Researcher: The target is 6-carboxy-5,6,7,8-tetrahydropterin synthase from Bacteroidota.

Target sequence: MLISKTFKWDAAHRLPKHQAKCRHLHGHTYTMTVEFEGNINDEGMVIDFGEIRKILTPYIDQLDHTTIICKDDTELLEIFQQKAWRHFLLPYDSTAENLCRYFSTLLIQNHQHFLRENGITAIGIKIYETETSCAYLHTQVEV

Starting minibinder: GESPREEFARRFYSPEQRERFRRFQRRLAEKYPDLSPEELASRFFGWFNGIVAAFLLGEDEETLRRNARGFYERFYERYLKRELQ

This is the structural model for those sequences.
Amino acid sequence: MLISKTFKWDAAHRLPKHQAKCRHLHGHTYTMTVEFEGNINDEGMVIDFGEIRKILTPYIDQLDHTTIICKDDTELLEIFQQKAWRHFLLPYDSTAENLCRYFSTLLIQNHQHFLRENGITAIGIKIYETETSCAYLHTQVEV
Amino acid sequence: GESPREEFARRFYSPEQRERFRRFQRRLAEKYPDLSPEELASRFFGWFNGIVAAFLLGEDEETLRRNARGFYERFYERYLKRELQ
Repeated sequence: MLISKTFKWDAAHRLPKHQAKCRHLHGHTYTMTVEFEGNINDEGMVIDFGEIRKILTPYIDQLDHTTIICKDDTELLEIFQQKAWRHFLLPYDSTAENLCRYFSTLLIQNHQHFLRENGITAIGIKIYETETSCAYLHTQVEV
Repeated sequence: GESPREEFARRFYSPEQRERFRRFQRRLAEKYPDLSPEELASRFFGWFNGIVAAFLLGEDEETLRRNARGFYERFYERYLKRELQ
């Protein structure tokens, strides 16, 4: 059985190594659907949707209304550090693909006990930067 | 003098848009009386600071106007649309 929950956040970013318009700072409304594969439990659920919200909301809140900055974009980072402006630091460019990897890694590394307790065998991360453009990462949960 | 955020807003937003930002900020202060203005700005306008940083880095005016418009459209859709009905 597969269940999912959708989250949204607004953030600005740039891809400084990109030769087109993405090298300039710009914003997105991101839509992320998180998928969990597992068996239905004795309560008739895979996972309580409220528990999914509790786990993911803190991570969404770190991104929401922020500027996402790659650590190698030192020009932008220095301004934010000098002014003590809130930002979200990533060790890599904030492409949709890399954001999928970011969230998949969070769930696997930080919430492995939750996944195992609920019999989760796989997770999916789907991120839309626009209504029509998305990245999707499916990850098996190791036992 | 004028802060970088104030200078950007004066150049790239109309008086009406700036008043809508100020009204929203007052509503936030009423809703969250225990948070400082800086904490509220961090929570609700943190991505705007990215556009201001690009302005400080000398980004071209056409790109800045596009991004200012984009930020206002998302701000309007998220926070103002229901209030203006």

Modeller: Every structure and binding outcome here is computed from modelled complexes rather than measured.

Researcher: The binder's Ser42 meets the target's Arg86 through packing and a backbone hydrogen bond, while its Arg74 grazes the target's Asp10 and Thr29. Does S42D/R74E tend to improve or spoil binding?

Modeller: It tends to spoil predicted binding, so the starting design stays. Asp42 adds a hydrogen bond to the backbone of the target's Arg86, but Glu74 puts a negative charge beside the target's Asp10. Repulsion may outweigh the gain, though neither substitution is tested alone.

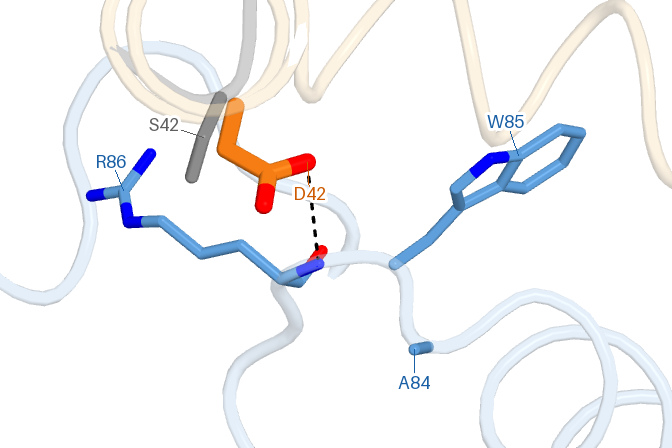
S42D near the target's Trp85 and Arg86, with the old side chain gray, the new one orange and target residues blue. Only one of the repeated predictions is pictured each time, with dashes for its possible hydrogen bonds; some don't hold up in repeat predictions, and the text doesn't count them.

Researcher: The binder's Asn49 lies against the target's Phe80 and Trp85, and its Ala53 against Ile79 and Phe80. Would N49T/A53K give me a better binder?

Modeller: No, a much worse one is predicted, with no reliable placement on the target. A long, charged lysine plausibly fits badly where alanine meets a hydrophobic surface, but Thr49 could contribute too.

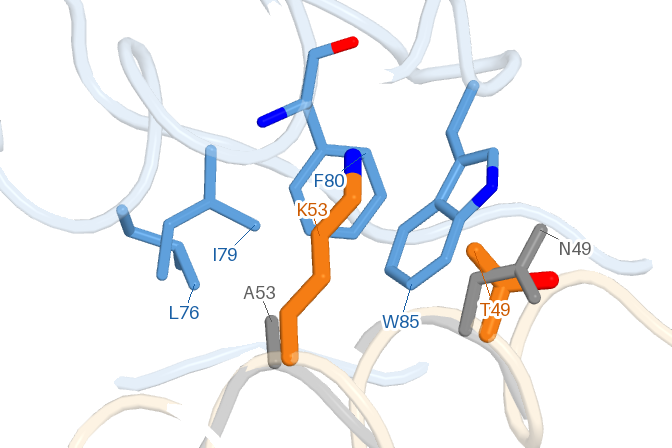
N49T/A53K overlaid on the earlier pose, with the target's Leu76, Ile79, Phe80 and Trp85.

Researcher: Should R43N/L57K/R78E be avoided? On the target, Arg43 brushes His65 and Arg86, and Leu57 contacts Glu75, Leu76 and Ile79. The binder's Arg78 forms salt bridges with the target's Asp10 and Asp64 and hydrogen-bonds to its His65.

Modeller: Yes, predicted binding drops sharply, and the docking becomes uncertain. Likely liabilities are a charge on a largely hydrophobic patch and a glutamate facing aspartates, but their shares can't be separated.

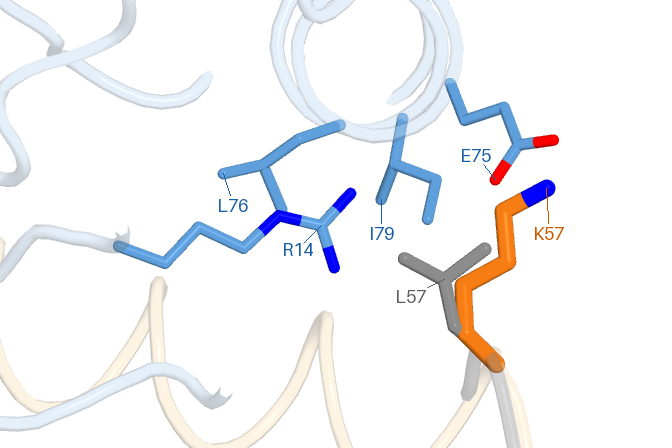
L57K beside the target's Arg14, Glu75, Leu76 and Ile79.

Researcher: The binder's Val52, Ala53 and Ala54 rest on the target's Trp85, Ile79/Phe80 and Leu25, respectively. Is binding better after V52Y/A53Y/A54F, or not?

Modeller: Not better. It is predicted to be far worse, without a trustworthy arrangement of the chains. This stretch of the binder's third helix probably sits too close to the target for so many aromatic rings.

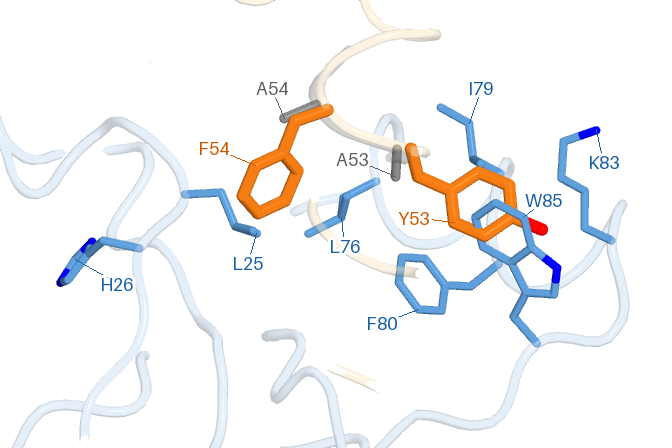
A53Y/A54F overlaid on the earlier pose, near the target's Leu25, Ile79, Phe80 and Trp85.

Researcher: Thr63, in the binder's fourth helix, touches the target's His24. Compared with the best design so far, does T63S improve binding?

Modeller: Yes, predicted binding improves, and T63S is carried forward. Ser63 hydrogen-bonds to the target's His24, while the binder's Glu59 switches its hydrogen bond from that histidine to the backbone of the target's Leu25. Losing the methyl group may let the hydroxyl orient more favorably.

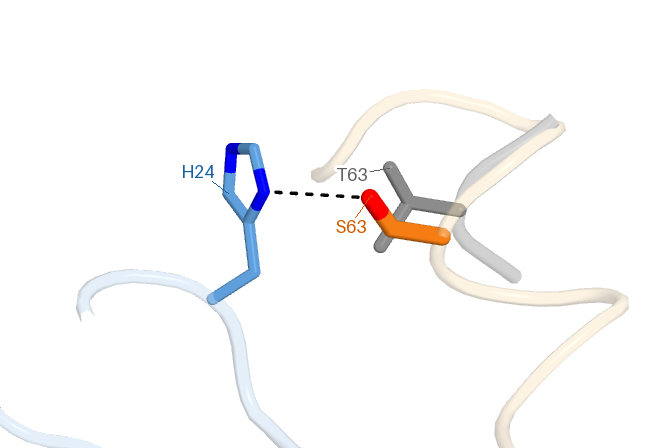
T63S next to the target's His24.

Researcher: The binder's Gln25 and Gly70 have no lasting target contact, and its Asn49 meets the target's Phe80 and Trp85. Briefly: Q25F/N49Y/G70R and binding?

Modeller: Impairs it in the prediction, so none is kept. Tyr49 retains the aromatic neighbors and Arg70 hydrogen-bonds to the backbone of the target's Gly27. The binder's Phe25 makes no steady contact, and its Arg5 loses its packing against the target's Trp85. These contacts don't clearly explain the decline.

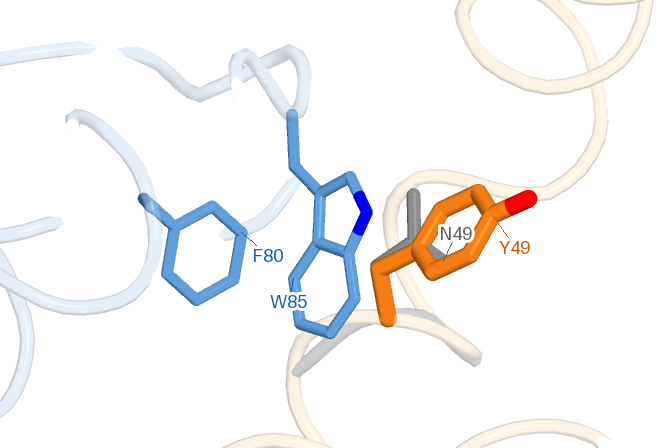
N49Y with the target's Phe80 and Trp85.

Researcher: Does L57F tend to improve or spoil binding? The binder's leucine sits against the target's Glu75, Leu76 and Ile79.

Modeller: It spoils predicted binding badly, leaving no dependable pose. Phenylalanine is hydrophobic too, so shape seems to matter: a broad, rigid ring may not fit where branched leucine does.

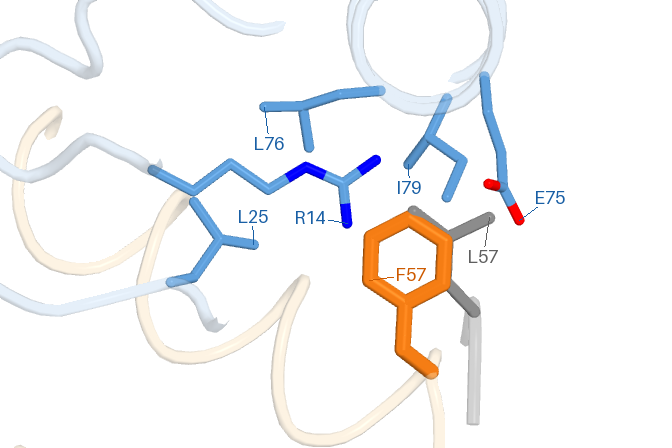
L57F among the target's Arg14, Leu25, Glu75, Leu76 and Ile79.

Researcher: Would R5Q/N49Y/G70R give me a better binder? The binder's Arg5 leans on the target's Trp85, its Asn49 meets Phe80 and Trp85, and its Gly70 has no steady partner.

Modeller: Yes, a better one is predicted, and all three are kept. Gln5 only grazes the target's Trp85, Tyr49 lies against its Phe80 and Trp85, and Arg70 bonds to its Gly27 backbone. Aromatic packing and the added hydrogen bond may help. However, Q25F/N49Y/G70R shares both, so the difference lies in gaining Gln5, keeping the binder's Gln25, or both.

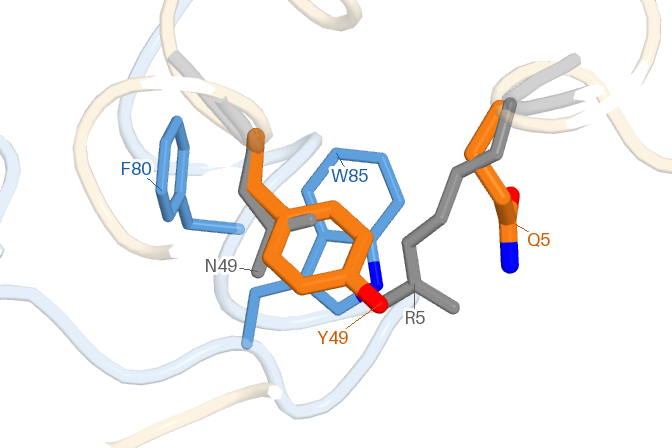
R5Q/N49Y by the target's Phe80 and Trp85.

Researcher: Should N67A/E73D be avoided? The binder's Asn67 touches the target's Leu25 and hydrogen-bonds to its backbone, while Glu73 has no stable target contact.

Modeller: No, it boosts predicted binding and becomes the best design so far. Ala67 gives up the hydrogen bond and hardly reaches the target's Leu25, but the binder's Ile51 and Ala54 now pack there. A smaller side chain may allow closer hydrophobic packing. Asp73 still has no steady contact, though an indirect contribution is possible.

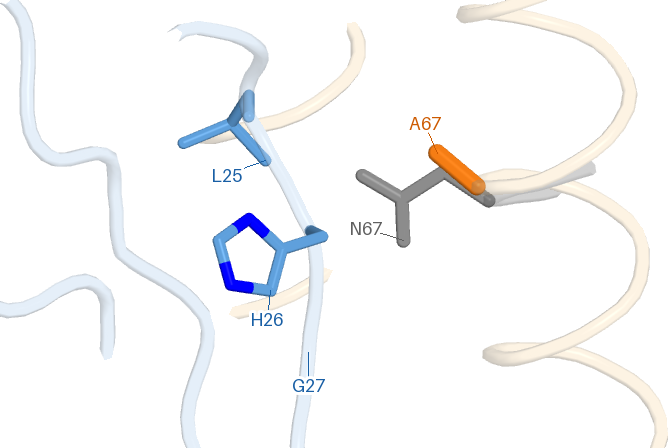
N67A near the target's Leu25, His26 and Gly27.

Researcher: The binder's loop residue Glu59 rests on the target's His24 and bonds to its Leu25 backbone. Is binding better after E59M, or not?

Modeller: Not better; the prediction is much worse. Met59 touches both residues but loses the hydrogen bond, and the binder's Ser42 parts from the target's Arg86. The carboxylate probably provides an anchor that packing cannot replace.

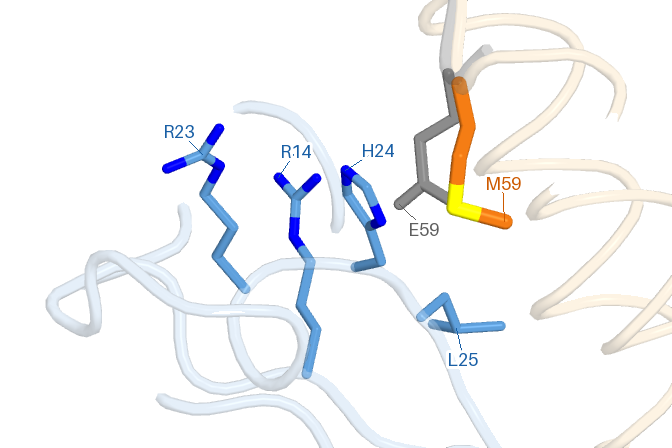
E59M near the target's Arg14, Arg23, His24 and Leu25.

Researcher: The binder's Trp47 lies on the target's Asp10, Ala11, Ala12 and Gly27, with a backbone hydrogen bond to its His65. Does W47F improve on the best design so far?

Modeller: No, predicted binding declines steeply. Phe47 keeps the same partners, and the binder's Gln5 even settles against the target's Trp85, so the contacts don't explain it. Perhaps the smaller ring fills the space less completely.

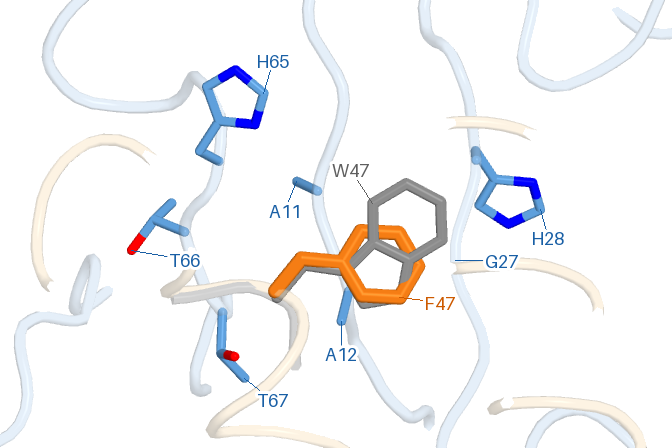
W47F with the target's Ala11, Ala12, Gly27 and His65.

Researcher: The binder's Gln5 skims the target's Trp85, its Glu59 holds His24 and Leu25, and its Arg78 engages Asp10, Asp64 and His65. Briefly: Q5M/E59N/R78Q and binding?

Modeller: Impairs it greatly, as modelled. On the target, Met5 packs against Trp85, but Asn59 scarcely reaches His24 or Leu25, and Gln78 keeps only the His65 hydrogen bond. The binder's Ser63 also loses its bond to His24. Removing the salt bridges and loop anchor together probably outweighs the added packing.

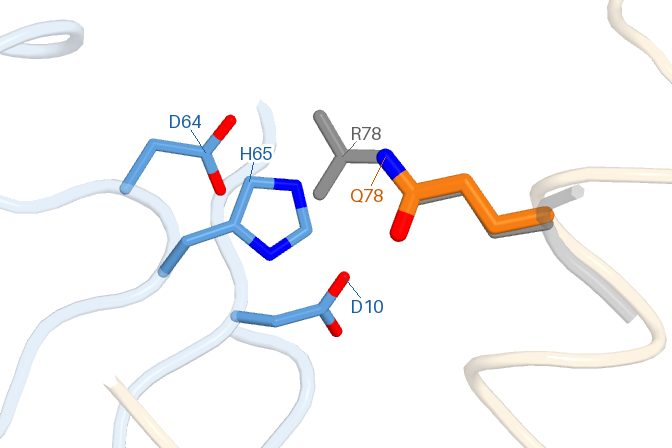
R78Q facing the target's Asp10, Asp64 and His65.

Researcher: Does Y49N/I51L/R70L tend to improve or spoil binding? On the target, Tyr49 meets Phe80 and Trp85, Ile51 meets Leu25, and Arg70 now hydrogen-bonds to Thr29.

Modeller: It spoils predicted binding severely. Asn49 and Leu51 keep the same neighbors, while Leu70 touches the target's Gly27 with no hydrogen bond. Losing that bond and the tyrosine ring may both matter, and leucine's different branching at position 51 could as well.

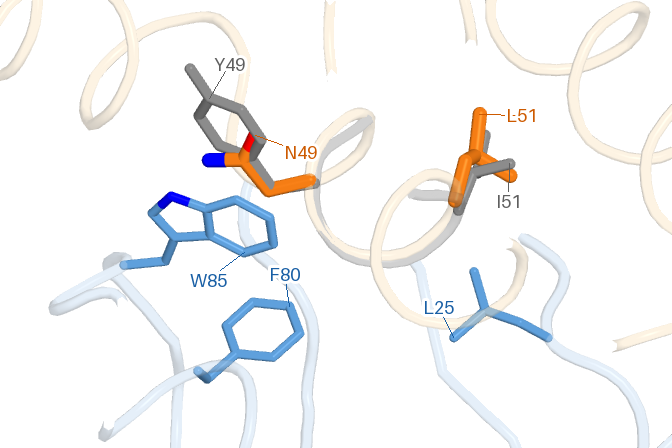
Y49N/I51L with the target's Leu25, Phe80 and Trp85.

Researcher: Would E59W give me a better binder? It replaces the glutamate that contacts the target's His24 and Leu25 backbone.

Modeller: No, a far worse one is expected, and no convincing complex emerges. Tryptophan is bulky and lacks the carboxylate. Together with the methionine and asparagine variants, this suggests the site needs glutamate's reach and hydrogen-bonding ability.

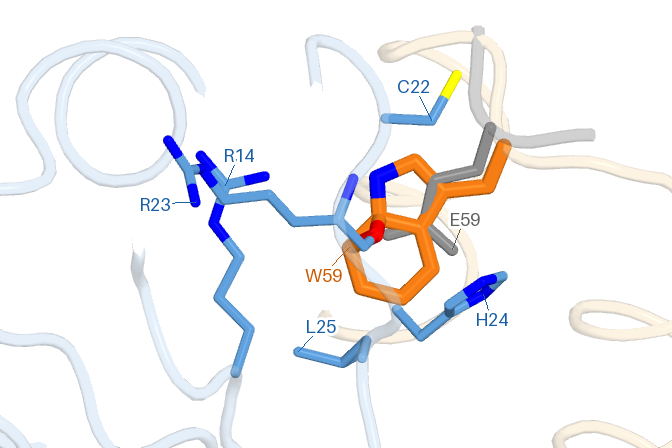
E59W beside the target's Arg14, Arg23, His24 and Leu25.

Researcher: Should S63Q/R78K/Y79L be avoided? The binder's Ser63 hydrogen-bonds to the target's His24, its Arg78 and Tyr79 both bond to His65, and Arg78 also pairs with Asp10 and Asp64.

Modeller: Yes, predicted binding drops. Lys78 preserves the salt bridges, but all three new side chains touch their target histidines without hydrogen bonding. The binder's Glu59 also shifts its bond from the target's Leu25 back to His24. Charge and packing alone appear insufficient.

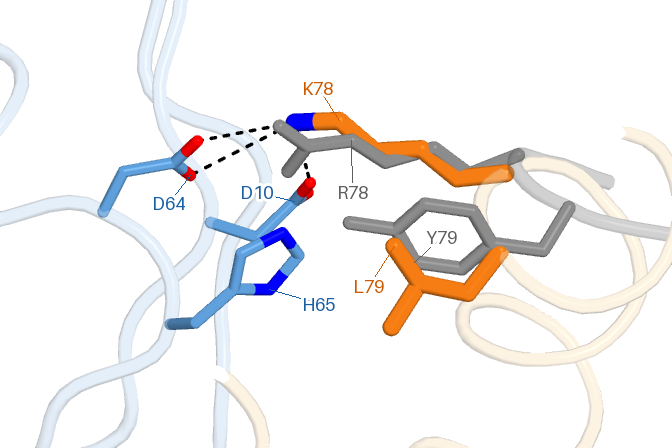
R78K/Y79L near the target's Asp10, Asp64 and His65.

Researcher: The binder's Asp60 grazes the target's His24. Its Arg74 now forms a salt bridge with the target's Asp10 and bonds to Thr29, while its Arg78 engages Asp10, Asp64 and His65. Is binding better after D60V/R74K/R78K, or not?

Modeller: Not better; it is predicted to be much worse. Val60 has no lasting contact. On the target, Lys74 keeps Thr29 and Lys78 keeps Asp64, but neither forms a salt bridge with Asp10. Hydrogen bonds from the binder's Ser42, Ser63 and position 78 also disappear. Arginine's broad guanidinium group may span several partners better than lysine's amine, though Val60 could share the blame.

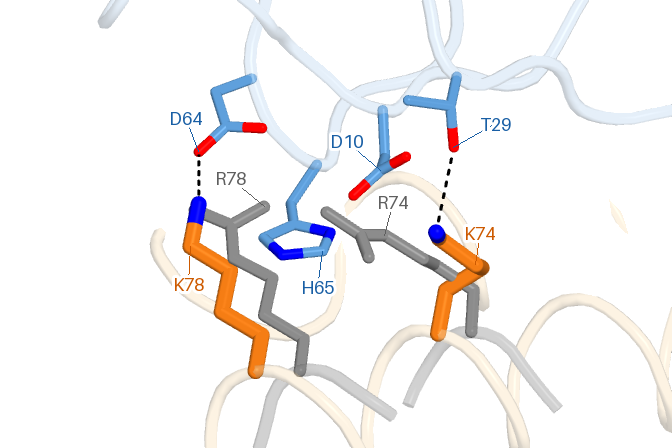
R74K/R78K with the target's Asp10, Thr29, Asp64 and His65.

Researcher: Which design is best overall?

Modeller: The one carrying R5Q/N49Y/T63S/N67A/G70R/E73D. It has a confidently modelled interface and is predicted to bind far better than the start.

Final sequence: GESPQEEFARRFYSPEQRERFRRFQRRLAEKYPDLSPEELASRFFGWFYGIVAAFLLGEDEESLRRAARRFYDRFYERYLKRELQ

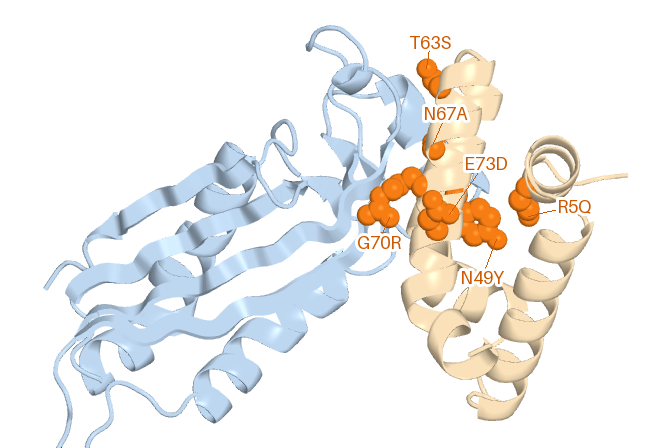
The final complex, with the target pale blue, the binder pale orange and side chains that differ from the start as orange spheres.

Researcher: What does this target want from a binder?

Modeller: The predictions favor a closely fitted third helix. Its Gly46 and Gly50 make backbone bonds to the target's Thr67, and Trp47 covers the target's Ala11, Ala12 and Gly27. Binder positions 49 to 57 supply packing: Tyr49 against the target's Phe80 and Trp85, small alanines at 53 and 54, and Leu57 against the target's Leu76 and Ile79.

Around the target's His24 and Leu25, they favor glutamate at binder position 59, serine at 63 and probably alanine at 67. Toward the target's Asp10, Thr29, Asp64 and His65, they favor arginines at binder positions 70, 74 and 78 and tyrosine at 79, although that evidence comes from combined substitutions.

They disfavor bulk or charge in the tight hydrophobic patch, acids facing the target's aspartates, and losing Glu59. Even the conservative W47F and L57F are predicted to cost a great deal.